# Side-chain changes in a minibinder against an ADAMTS cysteine-rich domain

Target, an ADAMTS cysteine-rich domain-containing protein from Clupeocephala: MHSQIHFMNEWASWGGWSVCSCSCGGGASVRTRTCITRNLIGGPCPGDTRQYKICNTKECPADSMDFRELQCKAFNDRPLVSGSSYRWTTFHGGSDPCELSCLAIGHNFYYNFGRVLDGTPCQSDQGTVCVNGKCLVFL

Starting binder, 74 residues: QLEFNFEGYLVIIQDKKTGKVDTKHLSLEAIKKFVEENGIDFEDYRLYIFTKDGLRPYYIDDKEEFEKMLKEEQ

The two are predicted to dock like this:
């Protein structure tokens, strides 16, 4: 009886680690891998397609701009769909910490610019950051 | 996610005394020239530099950090 070699679905090698999500204050680096499907009978590859690590834990300068605030500032003077432009600051009243809510400076309204960038702290607690719109815990 | 679908860098310049910010879109070479030709003093200014493929900006608070960013981006 000839033995047959069955190729299981298997992971490709990990890609390289991304640059850190920050230069200070604690961030995340990510790497990915792809499950290589060799036949229909093999199950999904065990484990995760992504891996994260903590990086750049040195404290930021005390008067540096907060990362969420900085994301709001990135939209300064950019026209909205309406054609109006504003200067923005963080709006703290939002219910989802992984959505970027920005208050129009000098006005009484805020705008949701979508998800915050990955690596944005969800809360003041250390080790919690937003990834793909979800607040995750990293140690 | 924020969309930085342009070639080059979004640069936010912050005056450390007043907190006022200015925003520019610059190539890497233009950033180098801007800092050198305007005599940017990192005692007075801080740069935040977004890249299109970065998750978070560089926080540039001194010349050493600036030079390190230049090496990483070349």
């Amino acid at each position: 009886m000839h033995s047959q070699i069955h190729f299981m679905n298997e992971w490709a090698s990990w890609g390289g680690w991304s640059v850190c999500s920050c230069s200070c204050g604690g961030g995340a680096s990510v790497r990915t891998r792809t499950c290589i499907t060799r036949n229909l009978i093999g199950g999904p590859c065990p484990g995760d397609t992504r891996q994260y690590k903590i990086c750049n834990t040195k404290e930021c300068p005390a008067d540096s701009m907060d990362f969420r605030e900085l994301q709001c500032k990135a939209f300064n003077d950019r026209p909205l769909v309406s054609g109006s432009s504003y200067r923005w600051t963080t709006f703290h009243g939002g219910s989802d910490p992984c959505e970027l809510s920005c208050l129009a400076i000098g006005h009484n309204f805020y705008y949701n610019f979508g998800r915050v960038l990955d690596g944005t702290p969800c809360q003041s607690d250390q080790g919690t950051v937003c990834v793909n719109g979800k607040c995750l815990v990293f140690l | 996610q924020l969309e930085f679908n342009f070639e080059g860098y979004l640069v936010i310049i912050q005056d450390k005394k007043t907190g006022k910010v200015d925003t520019k879109h610059l190539s890497l070479e233009a950033i180098k020239k801007f800092v050198e030709e305007n005599g940017i003093d990192f005692e007075d200014y801080r740069l935040y530099i977004f890249t299109k493929d970065g998750l978070r900006p560089y926080y540039i608070d001194d010349k050493e950090e600036f030079e390190k960013m230049l090496k990483e981006e070349q």

The site centers on a helical stretch of the target carrying Phe67, Leu70, Lys73, Ala74 and Phe75. On one side are the target loops Val19 to Cys24 and Cys60 to Asp66; on the other are its Asn76, Arg78 and the segment from Phe113 to Leu117. The binder meets this surface with its strands and loops. None of these binders has been made or assayed, so every structure and outcome is a prediction.

Each mutant is compared with the parent sequence, meaning the best design up to that point.

## The binder's sheet and its flanking loops

L10R, L55K and D61F: a far better binder, by prediction. Binder Phe61 keeps the aspartate's contact with target Pro61 and adds Ser64, while position 55 stays peripheral. Binder Arg10 gives up leucine's packing on target Ala74 and sits near the like-charged Arg78, hardly an obvious benefit. Binder Phe4 also takes over target Gln71 and Phe75 from binder Leu2. No single change can be credited, and all three enter the parent sequence.

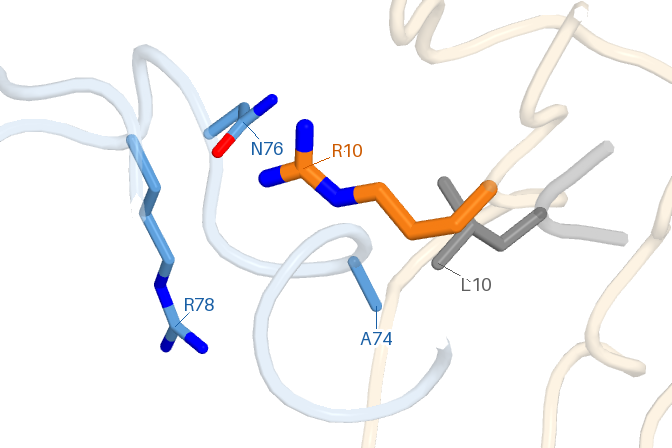
L10R, with the old side chain in gray, the new one in orange, and target Ala74, Asn76 and Arg78 in blue. Here and below, any dashes link polar atoms that lie close in one sampled model; some don't hold up in repeat predictions, and the text doesn't count them.

Q14V, K55T and P57Y versus the parent sequence: a large predicted binding advantage to the parent. Binder Val14 largely loses glutamine's contact with target Met65, and Thr55 remains marginal. Binder Tyr57 keeps target Phe67, adds Cys22 and pairs its backbone with Ser21, but binder Arg46 lets go of target Asp63. The losses along that loop may outweigh the gains.

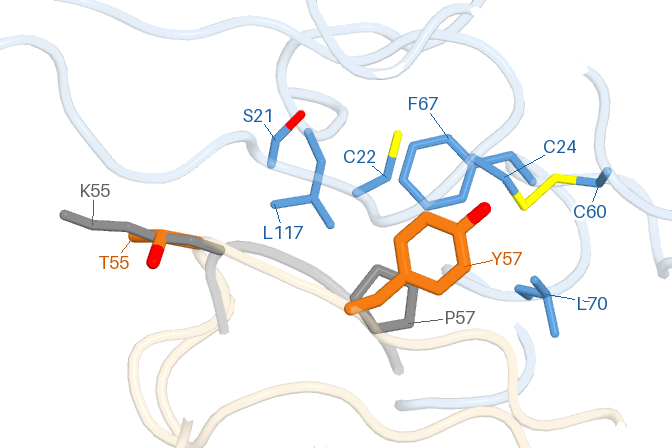
P57Y and K55T with target Ser21, Cys22, Phe67 and Leu117.

For the Q14E and Y48H mutant, predicted affinity falls sharply. Binder Glu14 still lies against target Met65. At binder position 48, tyrosine touches target Met65 and Leu70 and hydrogen-bonds to the Met65 backbone, whereas histidine keeps only Leu70, and the binder shifts. The shorter side chain probably cannot span the gap.

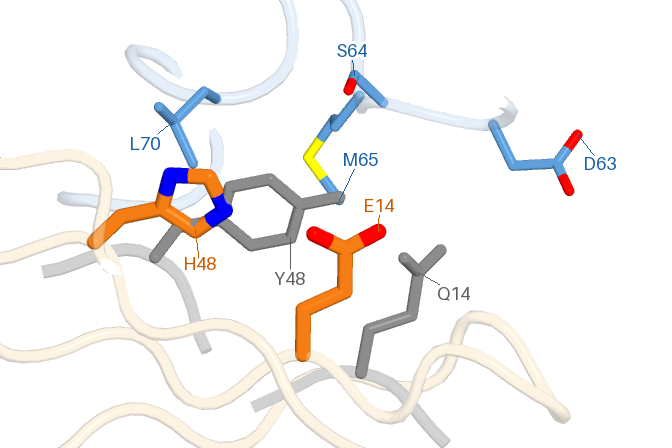
Y48H and Q14E beside target Asp63, Ser64, Met65 and Leu70.

After L2N and P57A, the binder is expected to gain affinity over the parent sequence. Binder position 2 moves from target Phe113 to Gly114 and Arg115, hydrogen-bonding to the latter's backbone. Binder Ala57 trades proline's packing on target Phe67 for backbone pairing with Ser21 and Ser23. Proline has no amide hydrogen, so replacing it plausibly frees this strand to pair, though either change could be responsible. Both carry forward.

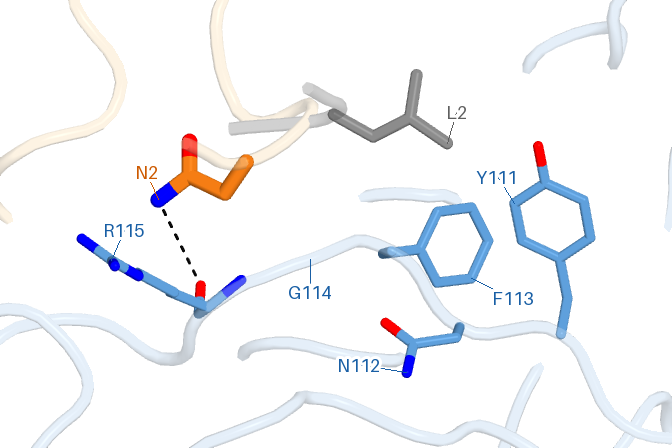
L2N alongside target Phe113, Gly114 and Arg115.

## Around target Leu70

Y59F and E72L: a worse binder in the model. Binder Phe59 keeps the tyrosine's broad packing, including target Cys22, Cys24, Cys60 and Leu70, but loses its hydrogen bonds to the Met65 and Phe67 backbone. Binder position 72 only grazes target Val19 either way, so the missing hydroxyl is the likelier cause.

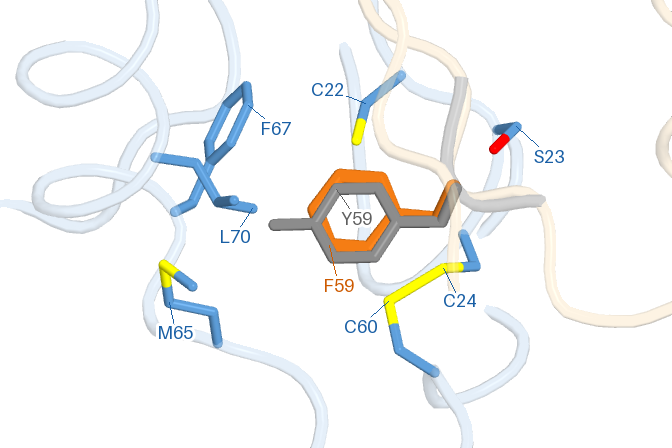
Y59F among target Cys22, Cys24, Cys60, Met65, Phe67 and Leu70.

I12F and Y58N against the parent sequence: predicted binding strongly favors the parent. Binder Phe12 reaches the same target residues as isoleucine, Leu70, Lys73 and Ala74, while binder Asn58 loses faint contacts with target Val19 and Ser23. Nearby, binder Arg10 loses a hydrogen bond to target Asn76, and binder Val21 leaves target Lys73. The larger ring may be displacing its neighbors.

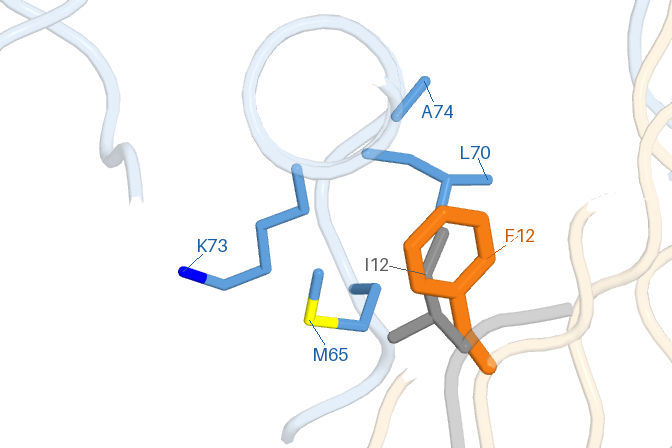
I12F facing target Met65, Leu70, Lys73 and Ala74.

For the D22F and F50V mutant, computed affinity rises. Binder Phe22 has no lasting target contact, where aspartate brushes target Arg87. Binder Val50 keeps target Ala74 but sheds Leu70, Gln71 and Leu117. Those losses don't explain a gain, although a smaller residue may let the sheet settle: binder Arg10 now rests on target Ala74, and binder Thr23 on target Asn76. Both changes join the parent sequence.

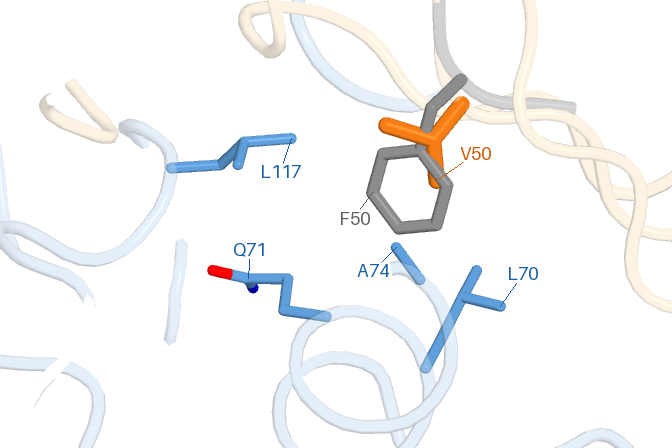
F50V with target Leu70, Gln71, Ala74 and Leu117.

After I12Q and A57N, the binder is predicted to lose much of its affinity. In the parent sequence, Ile12 covers target Leu70 and Lys73, and Ala57 pairs with target Ser21 and Ser23. The mutant cannot be placed reliably, so its contacts are unknown. A polar amide over a hydrophobic patch is one plausible problem.

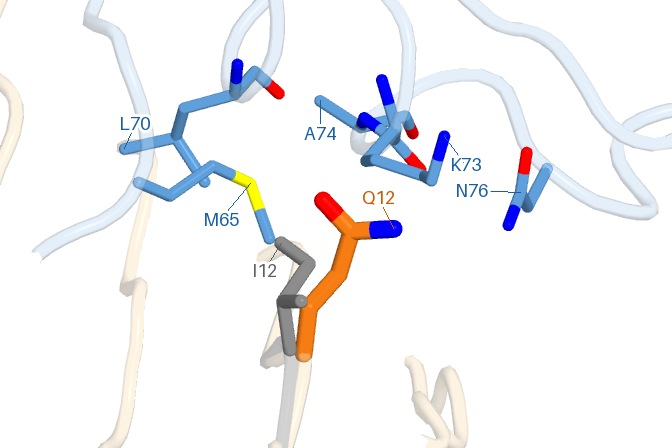
I12Q overlaid on the parent's pose, near target Leu70, Lys73 and Ala74.

## The rim of the interface

N2E, Y58R and F61W: a much worse binder, as modelled. Binder Trp61 extends from target Pro61 to Ser23 and Cys24, and binder Arg58 closes on target Ser23. However, binder Glu2 loses the asparagine's now faint contacts, the pose shifts, and binder Phe4 and Phe6 both leave target Phe75. Extra contact at one end may come at the other's expense.

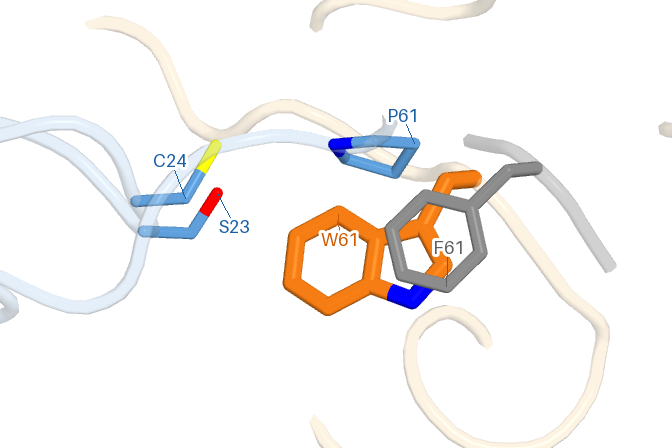
F61W beside target Ser23, Cys24 and Pro61.

T23V and K55L versus the parent sequence: about a tie in predicted binding. Binder Val23 sits on target Asn76 just as the similarly shaped threonine does, and binder Leu55, like lysine, only skims target Ser21 and Leu117. The parent sequence stays.

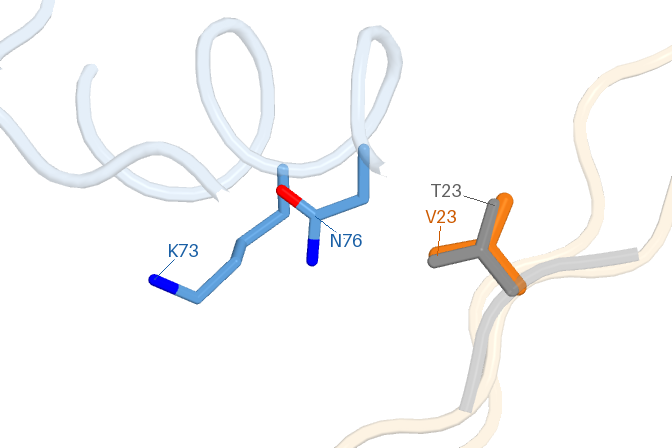
T23V next to target Lys73 and Asn76.

For the E3S and R10L mutant, expected affinity falls. Binder Ser3 improves on glutamate's slight contact, touching target Phe75 and Phe113 and bonding to the Phe113 backbone. Binder Leu10 keeps target Ala74 but cannot reproduce arginine's hydrogen bonds to the Ala74 and Asn76 backbone. Helix ends often expose carbonyls, which may be why a long donor suits this spot.

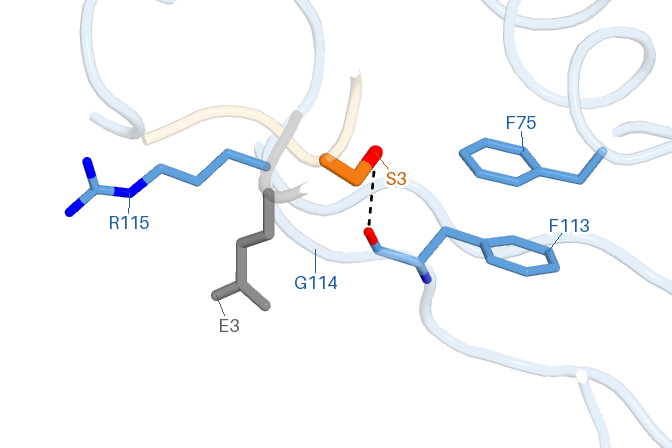
E3S with target Phe75, Phe113, Gly114 and Arg115.

## The target's Met65 loop and the far end of its helix

After Y48R and F61H, the binder should show a large loss in predicted affinity. The parent's Tyr48 engages target Met65 and Leu70, and its Phe61 lies on target Pro61. No trustworthy pose emerges for the mutant. Putting a flexible, charged side chain against methionine and leucine could be costly, but His61 may contribute too.

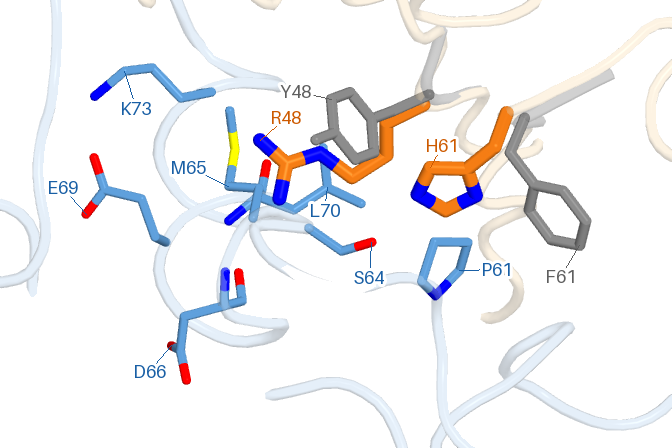
Y48R and F61H overlaid on the parent's pose, with target Pro61, Met65 and Leu70.

F4Q, R10N and Y59H: a weaker predicted binder. Binder Gln4 loses the ring's contacts with target Phe75 and Phe113. Binder Asn10 swaps arginine's backbone bonds for a hydrogen bond to target Arg78. Binder His59 keeps target Ser23, Cys24 and Cys60 but loses the rest of the tyrosine's contacts. Any of the three could account for the drop.

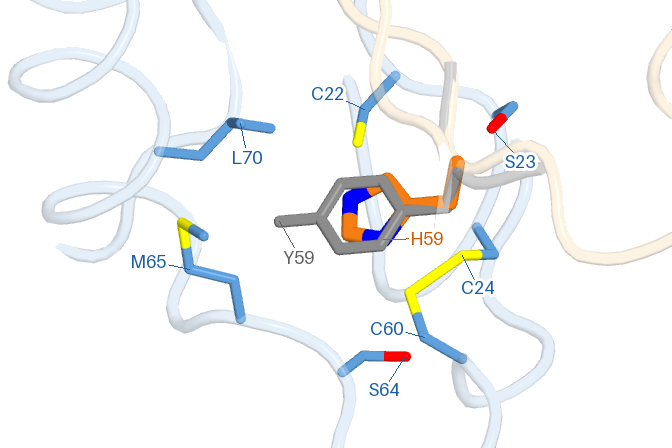
Y59H among target Cys22, Cys24, Cys60, Met65 and Leu70.

Q1T and V21I against the parent sequence: roughly even in modelled binding. Binder Thr1 loses glutamine's backbone pairing with target Arg115, while binder Ile21 keeps target Lys73 and adds a hydrogen bond from its own backbone to Arg87. Either the effects cancel or neither matters much, and the parent sequence is retained.

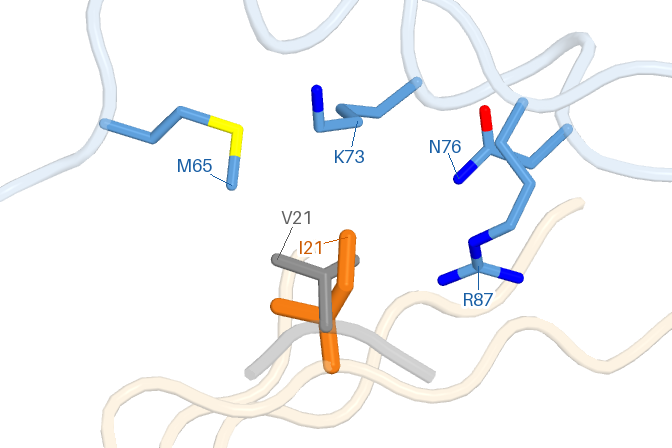
V21I near target Met65, Lys73, Asn76 and Arg87.

For the F6K, R10Q and Y58F mutant, predicted affinity drops steeply. Binder Phe6 lies across target Ala74, Phe75 and Arg78, and lysine holds none of them, perhaps partly through repulsion by Arg78. Binder Gln10 keeps the bond to target Ala74 but not to Asn76. Binder position 58 remains marginal, which points to the other two changes.

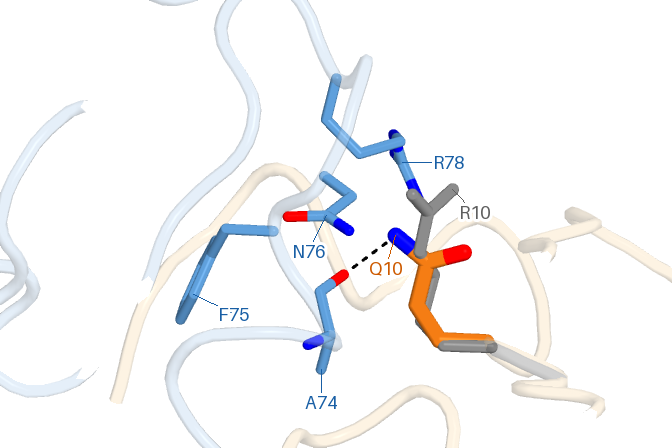
R10Q with target Ala74, Phe75, Asn76 and Arg78.

After Q1L and Y48F, the binder is expected to suffer a large loss in affinity. Binder Leu1 preserves the pairing with target Arg115 and adds Phe75. Binder Phe48 still covers target Met65 and Leu70 but cannot bond to the Met65 backbone. Histidine at this position loses the same bond, so the hydroxyl looks important, though no mutant isolates it.

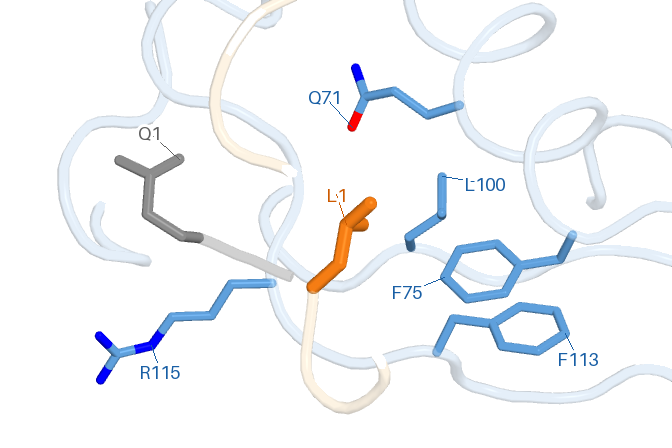
Q1L, with the parent overlaid on the new pose, near target Phe75, Phe113 and Arg115.

K32E and Y59L: a far poorer binder, according to the prediction. Binder position 32 is off the interface before and after. Binder Leu59 retains target Ser23, Cys24 and Leu70, but loses Cys22, Cys60, Ser64 and the bonds to Met65 and Phe67. Hydrophobicity alone seems insufficient for this pocket.

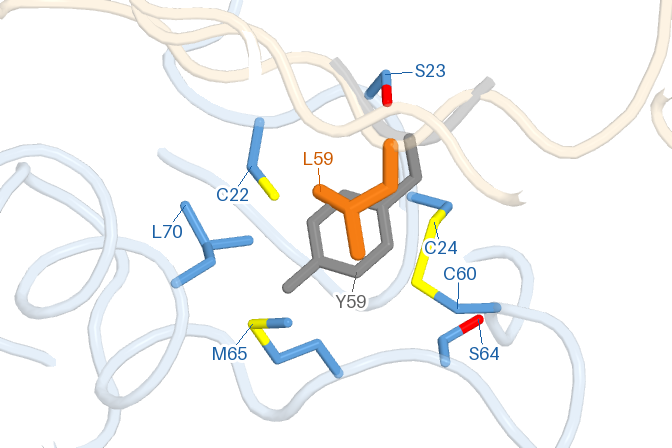
Y59L among target Cys22, Cys24, Cys60, Ser64 and Leu70.

T23A, Y59Q and F61L versus the parent sequence: a wide advantage to the parent in computed binding. The changes replace the binder side chains that meet target Asn76, the cysteine-lined pocket and Pro61, respectively. The mutant's placement is too uncertain to read contacts from, but losing Tyr59 is a reasonable suspect given the other replacements there.

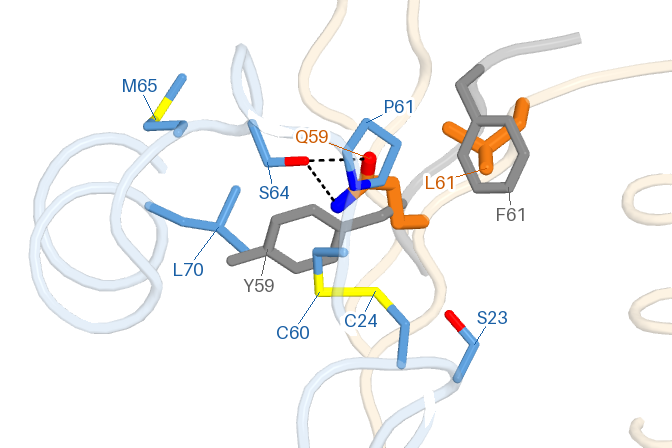
Y59Q and F61L with target Cys24, Cys60, Pro61 and Met65.

For the F6Y, R10T and K55R mutant, modelled affinity falls. Binder Tyr6 keeps target Arg78 but leaves Ala74 and Phe75. Binder Thr10 still touches target Ala74, yet bonds to Arg78 in place of the target backbone, and binder Arg55 stays at the fringe. A looser hold on the end of the target helix is the likely cost.

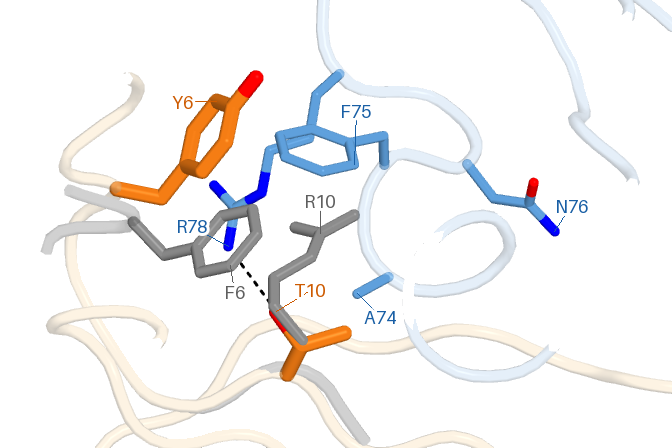
R10T and F6Y beside target Ala74, Phe75, Asn76 and Arg78.

## The interface as a whole

The best design carries L2N, L10R, D22F, F50V, L55K, P57A and D61F. It is predicted to bind far better than the start, with a confidently modelled interface.

Its sequence: QNEFNFEGYRVIIQDKKTGKVFTKHLSLEAIKKFVEENGIDFEDYRLYIVTKDGKRAYYIFDKEEFEKMLKEEQ

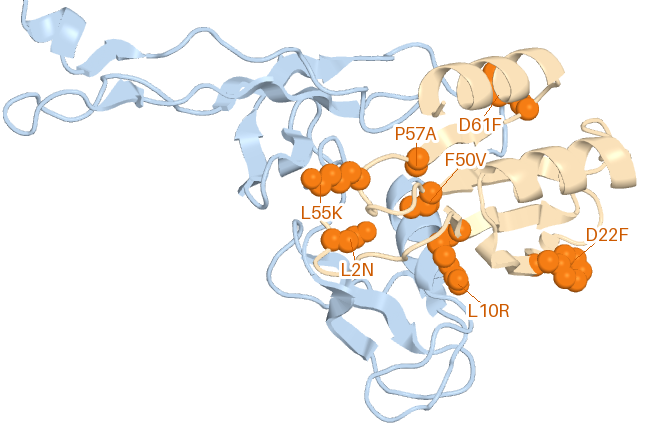
The final complex, with the target in pale blue, the binder in pale orange and the side chains that differ from the start as orange spheres.

The predictions favor two binder tyrosines that combine packing with hydrogen bonds to the target backbone. Tyr48 covers target Met65 and Leu70 and bonds to Met65. Tyr59 fills the pocket at target Cys22, Cys24 and Cys60 and bonds to Met65 and Phe67. Every mutant replacing either fares worse, even with phenylalanine, though always alongside other changes.

Along the target helix, they favor a medium-sized hydrophobic residue at binder position 12, phenylalanines at 4 and 6 against target Phe75, and arginine at 10 to reach the backbone of target Ala74 and Asn76. Valine suffices at binder position 50. By the target's loops, the favored arrangement has binder Ala57 pairing with target Ser21 and Ser23, and binder Phe61 resting on target Pro61. Binder positions 1, 21, 23 and 55 appear to allow some variation.

The predictions argue against removing either tyrosine hydroxyl, putting polar or charged residues in place of the main hydrophobic contacts, and adding bulk at binder positions 12, 57 or 61, where larger rings come with contacts lost elsewhere.